The target is the Ig-like domain of human SPEG neighbor protein.

Target sequence: PRVLEPLKDVVLIEGSAAKLTCRISAFPDPFIRWSKDGKELRDGPKYRYVFEDPDVVALVVRDGELADLGQYSINVTNPFGQCSDSARIL

Starting nanobody, numbered sequentially along the chain rather than by an antibody scheme: QVQLQESGGGSVQAGGSLRLSCVASGSVSSIDIYDWYRQAPGKQRELVAGIDSSGRTSYGDFVKGRFTISRDNAKNTVYLQMDSLKPEDTAVYYCAALIFRSPSVVSDYWGHGTQVTVSS

Here is the predicted structure of the unmutated complex.
Amino acid sequence: PRVLEPLKDVVLIEGSAAKLTCRISAFPDPFIRWSKDGKELRDGPKYRYVFEDPDVVALVVRDGELADLGQYSINVTNPFGQCSDSARIL
Amino acid sequence: QVQLQESGGGSVQAGGSLRLSCVASGSVSSIDIYDWYRQAPGKQRELVAGIDSSGRTSYGDFVKGRFTISRDNAKNTVYLQMDSLKPEDTAVYYCAALIFRSPSVVSDYWGHGTQVTVSS
């Protein structure tokens, strides 16, 4: 797998949502993991894993607060390997 | 630009059921995700369930299969079917909508909430 259009830094507005988006090439059957400062984020209420196209993936961080600032990473794996990318929420 | 109106709240005994509805108006064709949140007195707001435009759903861990989110696109309405209710489910339930404006820009919209009270 590989990243075709990388993550970009985004600005967090307190109380609002922030979205980190990238385009990937991960055929076949990619597995997506998001992390913040090295700790895995669970897909769920606070952190929403989003799949917009076969090749566009995103993380939405809801109800933004100061603790949500920091470095976020995506790790993409499939049977043939893995790739990753990082960006900051500021 | 999007308005959300919840209904269906009320009082029930433990073990009972309620169905919440949220009707969206305004720029409804742009809505990418509908969510239900709840907030109990003295607690932080927490996400209960979400559904995206493709019908993919997600649930908070505390739901444990008791609640079901669904949508009716013809009526611009999202539902939360709540079964096997417990006193711990007592809260104000809010409908929310997300619109993805660009790869990095998202707007969210909130309803005014509907009270759910579960008594033992």
């Amino acid at each position: 797998p590989r990243v075709l259009e990388p993550l970009k830094d985004v600005v967090l507005i307190e109380g609002s949502a922030a979205k980190l988006t990238c385009r990937i090439s991960a055929f076949p059957d990619p597995f997506i993991r998001w992390s913040k400062d090295g700790k895995e984020l669970r897909d769920g209420p606070k952190y929403r894993y989003v799949f917009e196209d076969p090749d566009v993936v995103a993380l939405v961080v809801r109800d933004g607060e100061l603790a949500d600032l920091g470095q976020y990473s995506i790790n993409v794996t499939n049977p043939f390997g893995q790739c990753s990318d990082s960006a900051r929420i500021l | 630009q999007v308005q959300l109106q919840e209904s269906g709240g009320g009082s029930v005994q433990a073990g009972g059921s309620l169905r919440l509805s949220c009707v969206a108006s305004g720029s409804v064709s742009s809505i990418d995700i509908y969510d239900w949140y709840r907030q109990a007195p003295g607690k932080q707001r927490e996400l209960v369930a979400g559904i995206d435009s493709s019908g993919r759903t997600s649930y908070g861990d505390f739901v444990k299969g008791r609640f079901t989110i669904s949508r009716d696109n013809a009526k611009n309405t999202v539902y939360l079917q709540m079964d096997s209710l417990k006193p711990e489910d007592t809260a104000v339930y809010y409908c929310a909508a997300l619109i993805f404006r660009s790869p990095s820009v998202v707007s969210d919209y909130w309803g005014h909430g509907t009270q759910v009270t579960v008594s033992s």

All structures and changes in binding described here are a computer model's predictions, not measurements.

Q: V106, in the binder's CDR3, packs against target A17 and K19. What does V106I do?

A: It is predicted to be deleterious, so the starting design stays. Isoleucine keeps both contacts and binder S104 reaches target V10, but binder P103 loses its backbone hydrogen bond to target T21. The extra bulk may nudge the loop out of position.

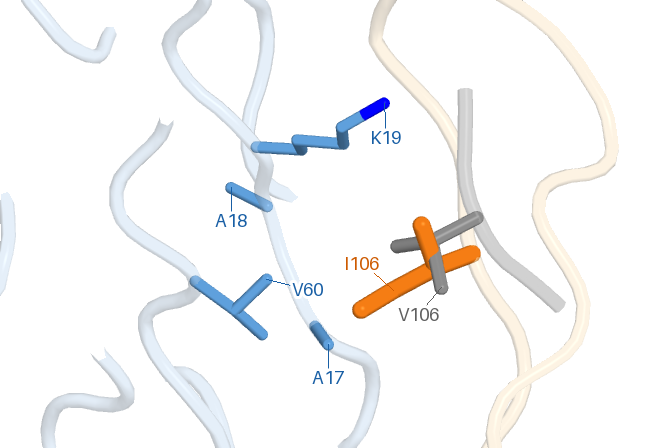
V106I beside target A17, A18, K19 and V60, with the old side chain gray, the new one orange and target residues blue. In every panel, a dashed line is a polar contact in that particular model; the description keeps to bonds found in a majority of the models.

Q: Binder I33, in CDR1, rests against target R48. How does I33S fare?

A: The mutation is expected to reduce affinity and is dropped. Serine makes no lasting contact with the target, probably because it is too small and polar to replace a hydrocarbon surface.

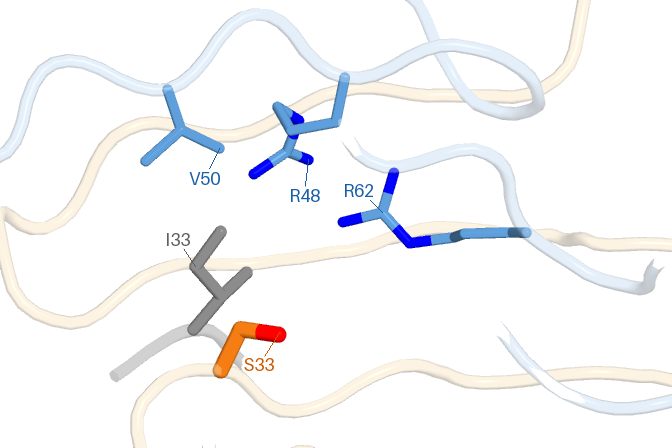
I33S with target R48, V50 and R62.

Q: D35, also in CDR1, forms salt bridges with target R48 and R62 and packs against the latter. What follows from D35I?

A: The predicted effect is strongly negative, and the mutation is discarded. The model finds no reliable way to dock this candidate. Isoleucine cannot pair with either arginine, which suggests that the lost charge anchors the interface.

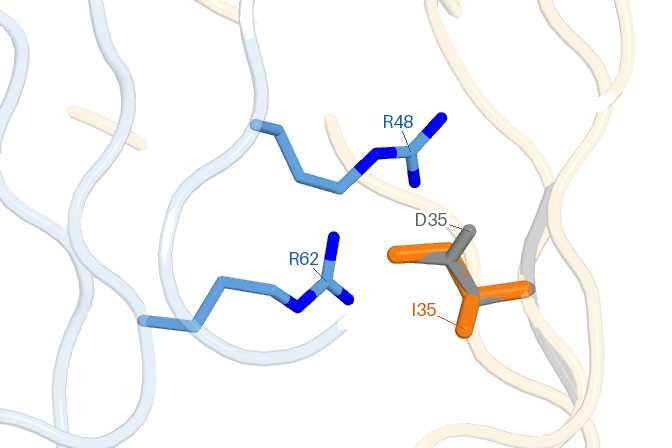
D35I overlaid on the earlier design's pose, with target R48 and R62.

Q: In CDR2, binder S58 hydrogen-bonds to target R48. What happens with S58A?

A: It is predicted to be neutral, and serine is retained. Alanine gives up the hydrogen bond and touches target G44 instead. Either the serine's bond contributes little or the new packing makes up for it.

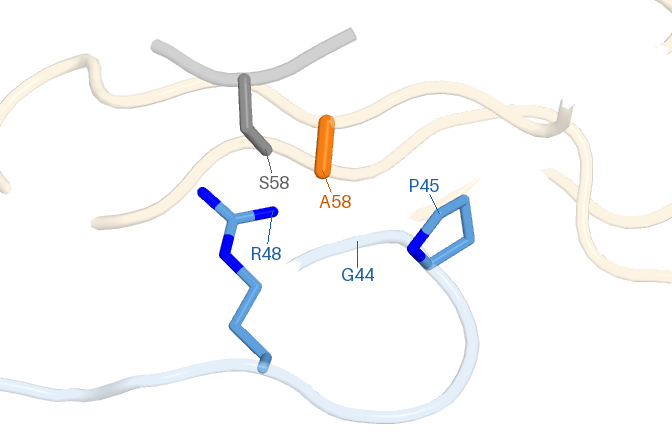
S58A near target G44, P45 and R48.

Q: Binder L98, in CDR3, lies against target R62. What is the effect of L98F?

A: This change is predicted to be highly damaging, so leucine stays. No convincing binding arrangement emerges. Although aromatic rings can stack on arginine, this one may be too bulky for the space.

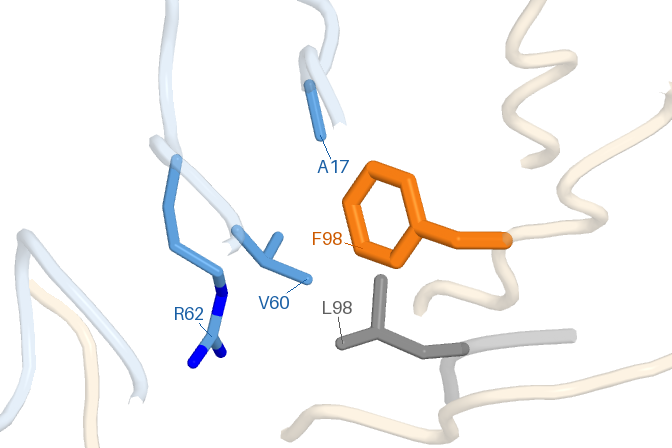
L98F with target A17, V60 and R62.

Q: F100, further along CDR3, packs against target K19, V50 and V60. What about F100L?

A: Leucine is predicted to be tolerated, with no real gain, and is not adopted. It still meets target K19 and V50, and touches E52 in place of V60. A sizeable nonpolar side chain seems sufficient on this strand surface, with or without a ring.

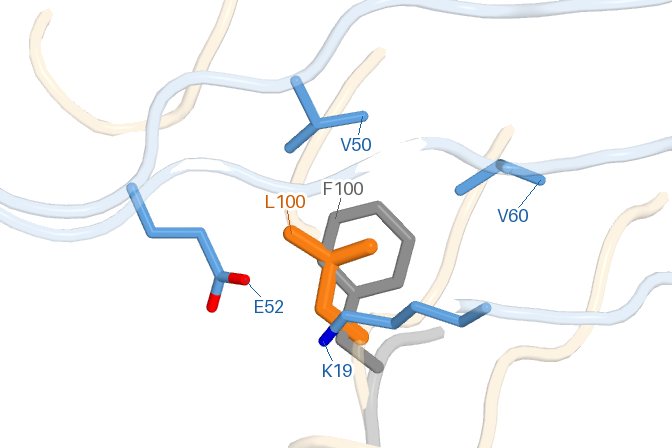
F100L among target K19, V50, E52 and V60.

Q: Binder S107, in CDR3, has no stable contact with the target. How does S107D turn out?

A: It is expected to enhance affinity, and this candidate becomes the best design so far. Aspartate makes no stable contact either, though binder I33 now packs against target V50. The contacts offer no direct explanation, but an effect on loop shape or overall charge is possible.

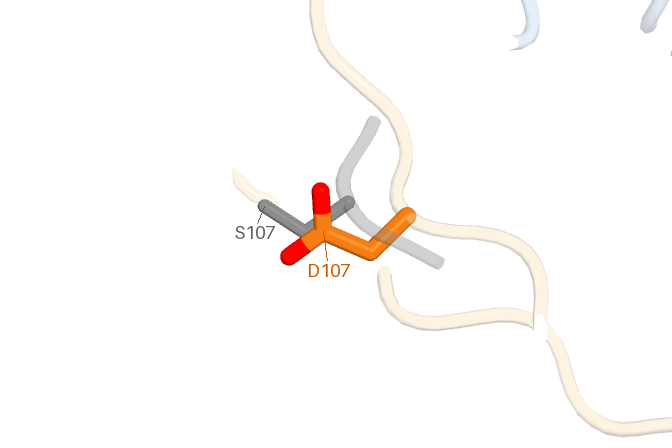
S107D, with no target residue near enough to be drawn.

Q: With S107D in place, binder D35 still bridges target R48 and R62. What does D35K do?

A: The mutation is predicted to be severely deleterious and is rejected. The model cannot place the binder with confidence. Lysine removes both salt bridges and would bring a positive charge up to two arginines, where repulsion is likely.

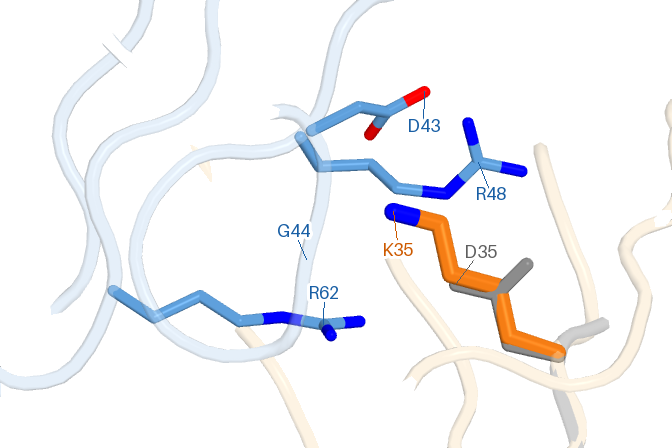
D35K overlaid on the earlier design's pose, with target D43, G44, R48 and R62.

Q: Binder I33 now leans on target V50. What comes of I33V?

A: The predicted effect is positive, and I33V joins S107D in the best design so far. Valine only grazes target R48 and V50, and binder R56 loses a hydrogen bond to the backbone of target F51, so the contacts do not account for the gain. Given the serine result, the position may suit a side chain that is compact but still nonpolar.

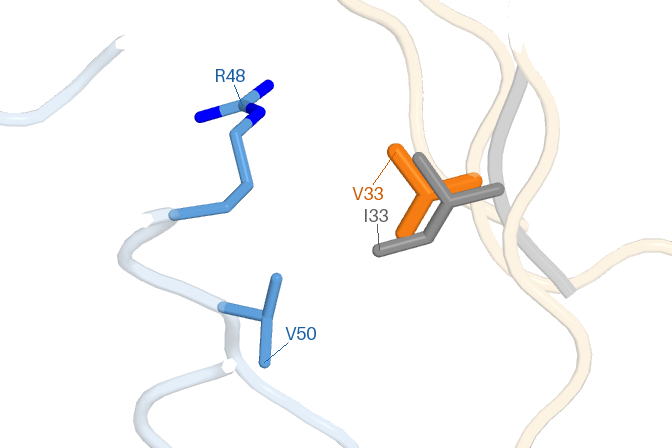
I33V beside target R48 and V50.

Q: Binder D108, in CDR3, packs against target R62 and forms a salt bridge with it. What is the result of D108I?

A: It is expected to reduce affinity sharply and is set aside. No dependable model of the complex results. As at binder position 35, losing an acidic partner for the arginine is the likely cause.

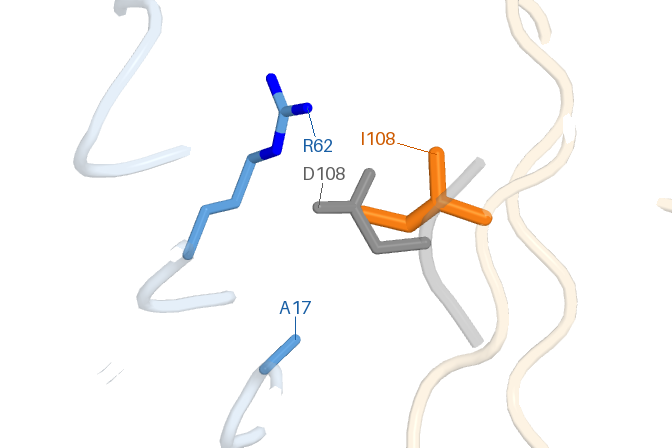
D108I with target A17 and R62.

Q: Binder D35 packs against target R48 and pairs with both R48 and R62. How does D35T compare?

A: Threonine is predicted to be very damaging, so aspartate remains. It hydrogen-bonds to target R48, but both salt bridges are gone. Binder D108 also stops packing against target R62 and sits near the like-charged target D63. Together with the isoleucine and lysine results, this suggests that position 35 needs negative charge, not just polarity.

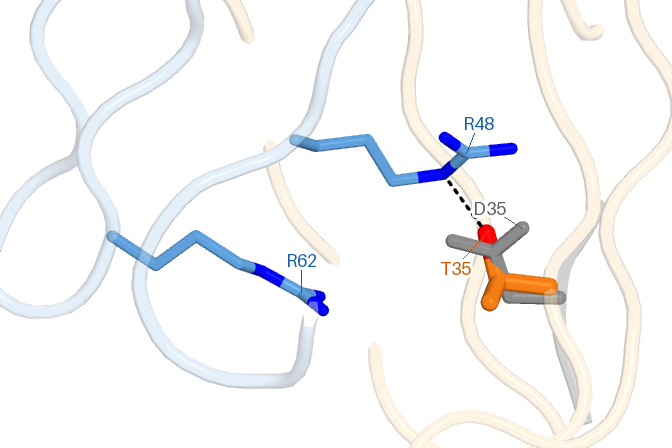
D35T facing target R48 and R62.

Q: In the best design so far, binder L98 rests on target V60. What happens with L98E?

A: The predicted effect is strongly negative, and the mutation is not kept. The binder's placement becomes uncertain. Despite the nearby arginines, glutamate would probably bury a charge against valine. Taken with L98F, this points to a site that wants a nonpolar residue of moderate size.

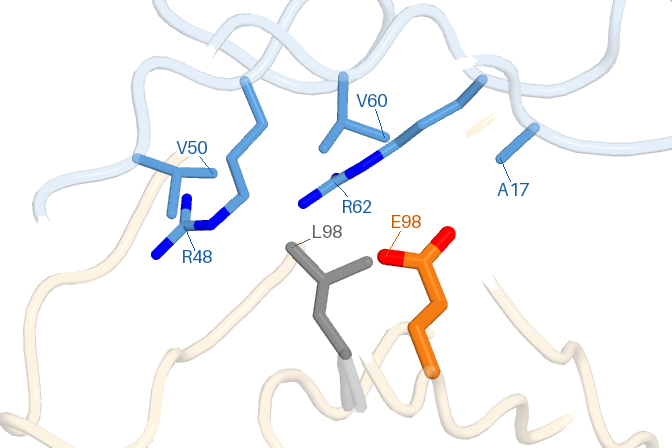
L98E with target A17, R48, V50, V60 and R62.

Q: Binder P103, in CDR3, packs against target T21 and hydrogen-bonds to it through the backbone. What does P103L bring?

A: It is predicted to be highly deleterious, so proline stays. Leucine preserves both interactions and adds packing on target V56, while binder L98 gains contact with target R62. These contacts do not explain the loss. Proline's rigidity may help hold the loop in shape.

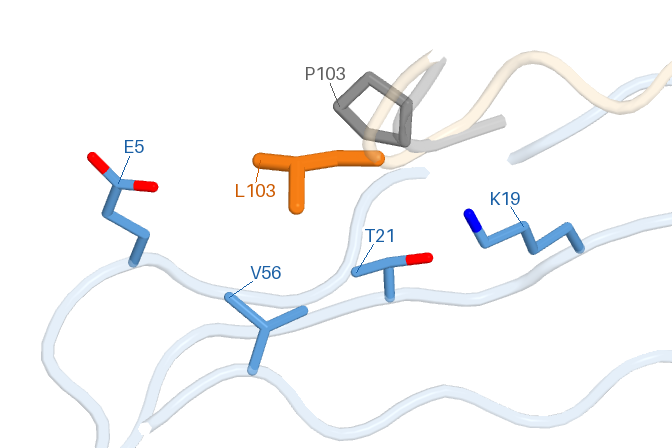
P103L near target E5, K19, T21 and V56.

Q: Binder S58 now only brushes target R48. How does S58D fare?

A: This mutation is expected to reduce affinity greatly and is dropped. Aspartate forms salt bridges with target R48 and R62, but also lies close to the acidic target D43. Contacts shift elsewhere: binder L47, R56 and F100 gain some, while binder D35 stops packing on target R48 and binder Y37 loses its packing and hydrogen bond with target G44. Repulsion and this rearrangement plausibly outweigh the new salt bridges.

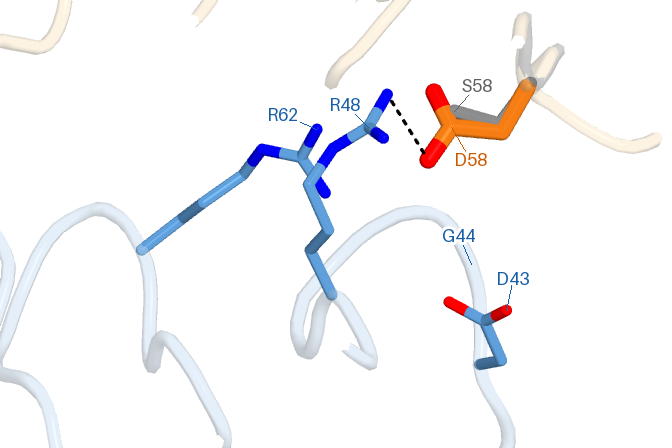
S58D with target D43, G44, R48 and R62, the old binder overlaid on the new pose.

Q: Starting again from binder S58 and its faint contact with target R48, what does S58N do?

A: It is predicted to be beneficial, and the best design so far now carries S107D, I33V and S58N. Asparagine hydrogen-bonds to target R48. Its amide may reach the arginine better than serine does, offering a bond that alanine cannot make without placing a negative charge near target D43.

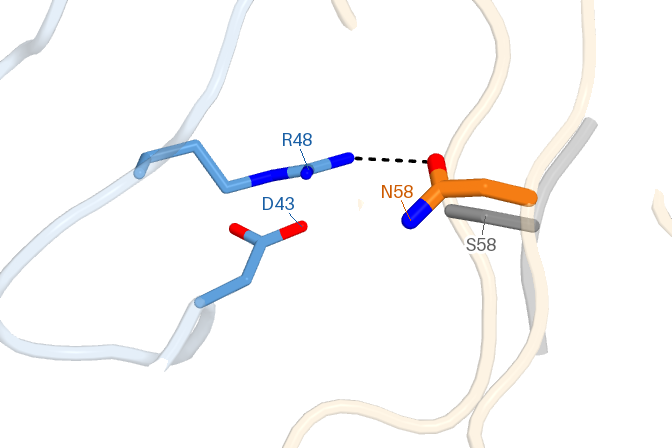
S58N beside target D43 and R48.

Q: Binder G50, in CDR2, makes only marginal contact with target R48. What is the effect of G50D?

A: The change is predicted to be severely damaging, so glycine is kept. Aspartate packs against target R48 and forms a salt bridge with it, and binder V33, L47 and L98 gain contacts. Yet, as with S58D, binder D35 loses its packing on target R48 and binder Y37 lets go of target G44. The added side chain probably crowds an arrangement that glycine leaves room for.

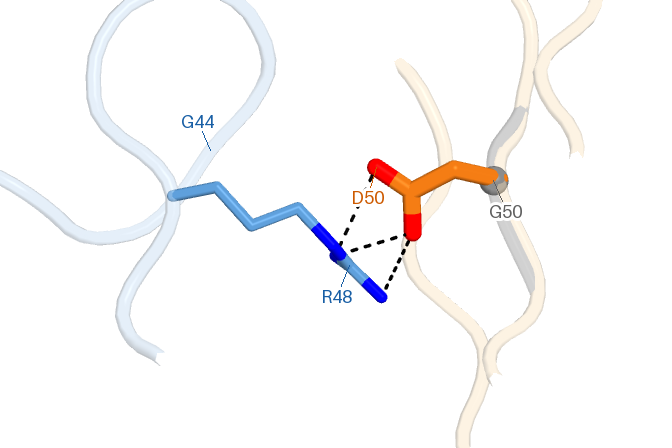
G50D with target G44 and R48, the old binder overlaid on the new pose.

The best design overall combines I33V, S58N and S107D. It is predicted to bind far better than the starting nanobody, and its interface is modelled with confidence.

Final sequence: QVQLQESGGGSVQAGGSLRLSCVASGSVSSIDVYDWYRQAPGKQRELVAGIDSSGRTNYGDFVKGRFTISRDNAKNTVYLQMDSLKPEDTAVYYCAALIFRSPSVVDDYWGHGTQVTVSS

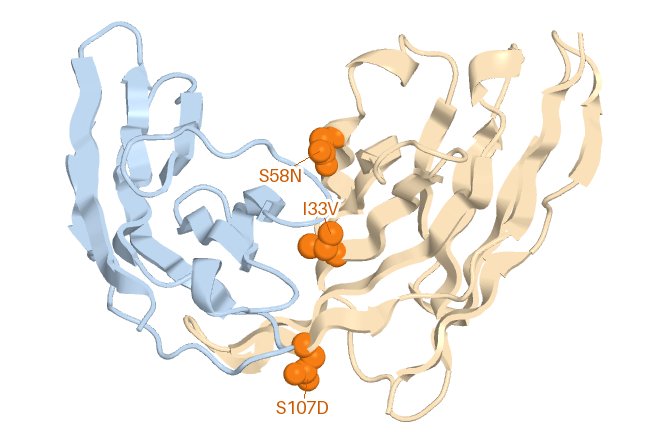
The final complex, with the target pale blue, the binder pale orange and side chains that differ from the start as orange spheres.

The predictions favor a binder organized around target R48 and R62. Aspartate at binder position 35 pairs with both, aspartate at 108 pairs with R62, and a neutral asparagine at 58 hydrogen-bonds to R48. Framework residues surround these contacts in the model: binder Y37 meets target G44, P45 and R62, binder L47 packs on R48, and binder W110 packs on R62.

On the target's strands and neighboring A17, the model prefers well-fitted nonpolar side chains from CDR3: leucine at 98, phenylalanine or leucine at 100, proline at 103 and valine at 106. It also favors valine at binder position 33 and aspartate at 107, though direct contacts explain neither.

The predictions argue against removing the charge at binder positions 35 or 108, enlarging 98, 103 or 106, charging 98, or reducing 33 to serine. They also disfavor extra acids at 50 or 58, where a new salt bridge comes at the expense of existing contacts.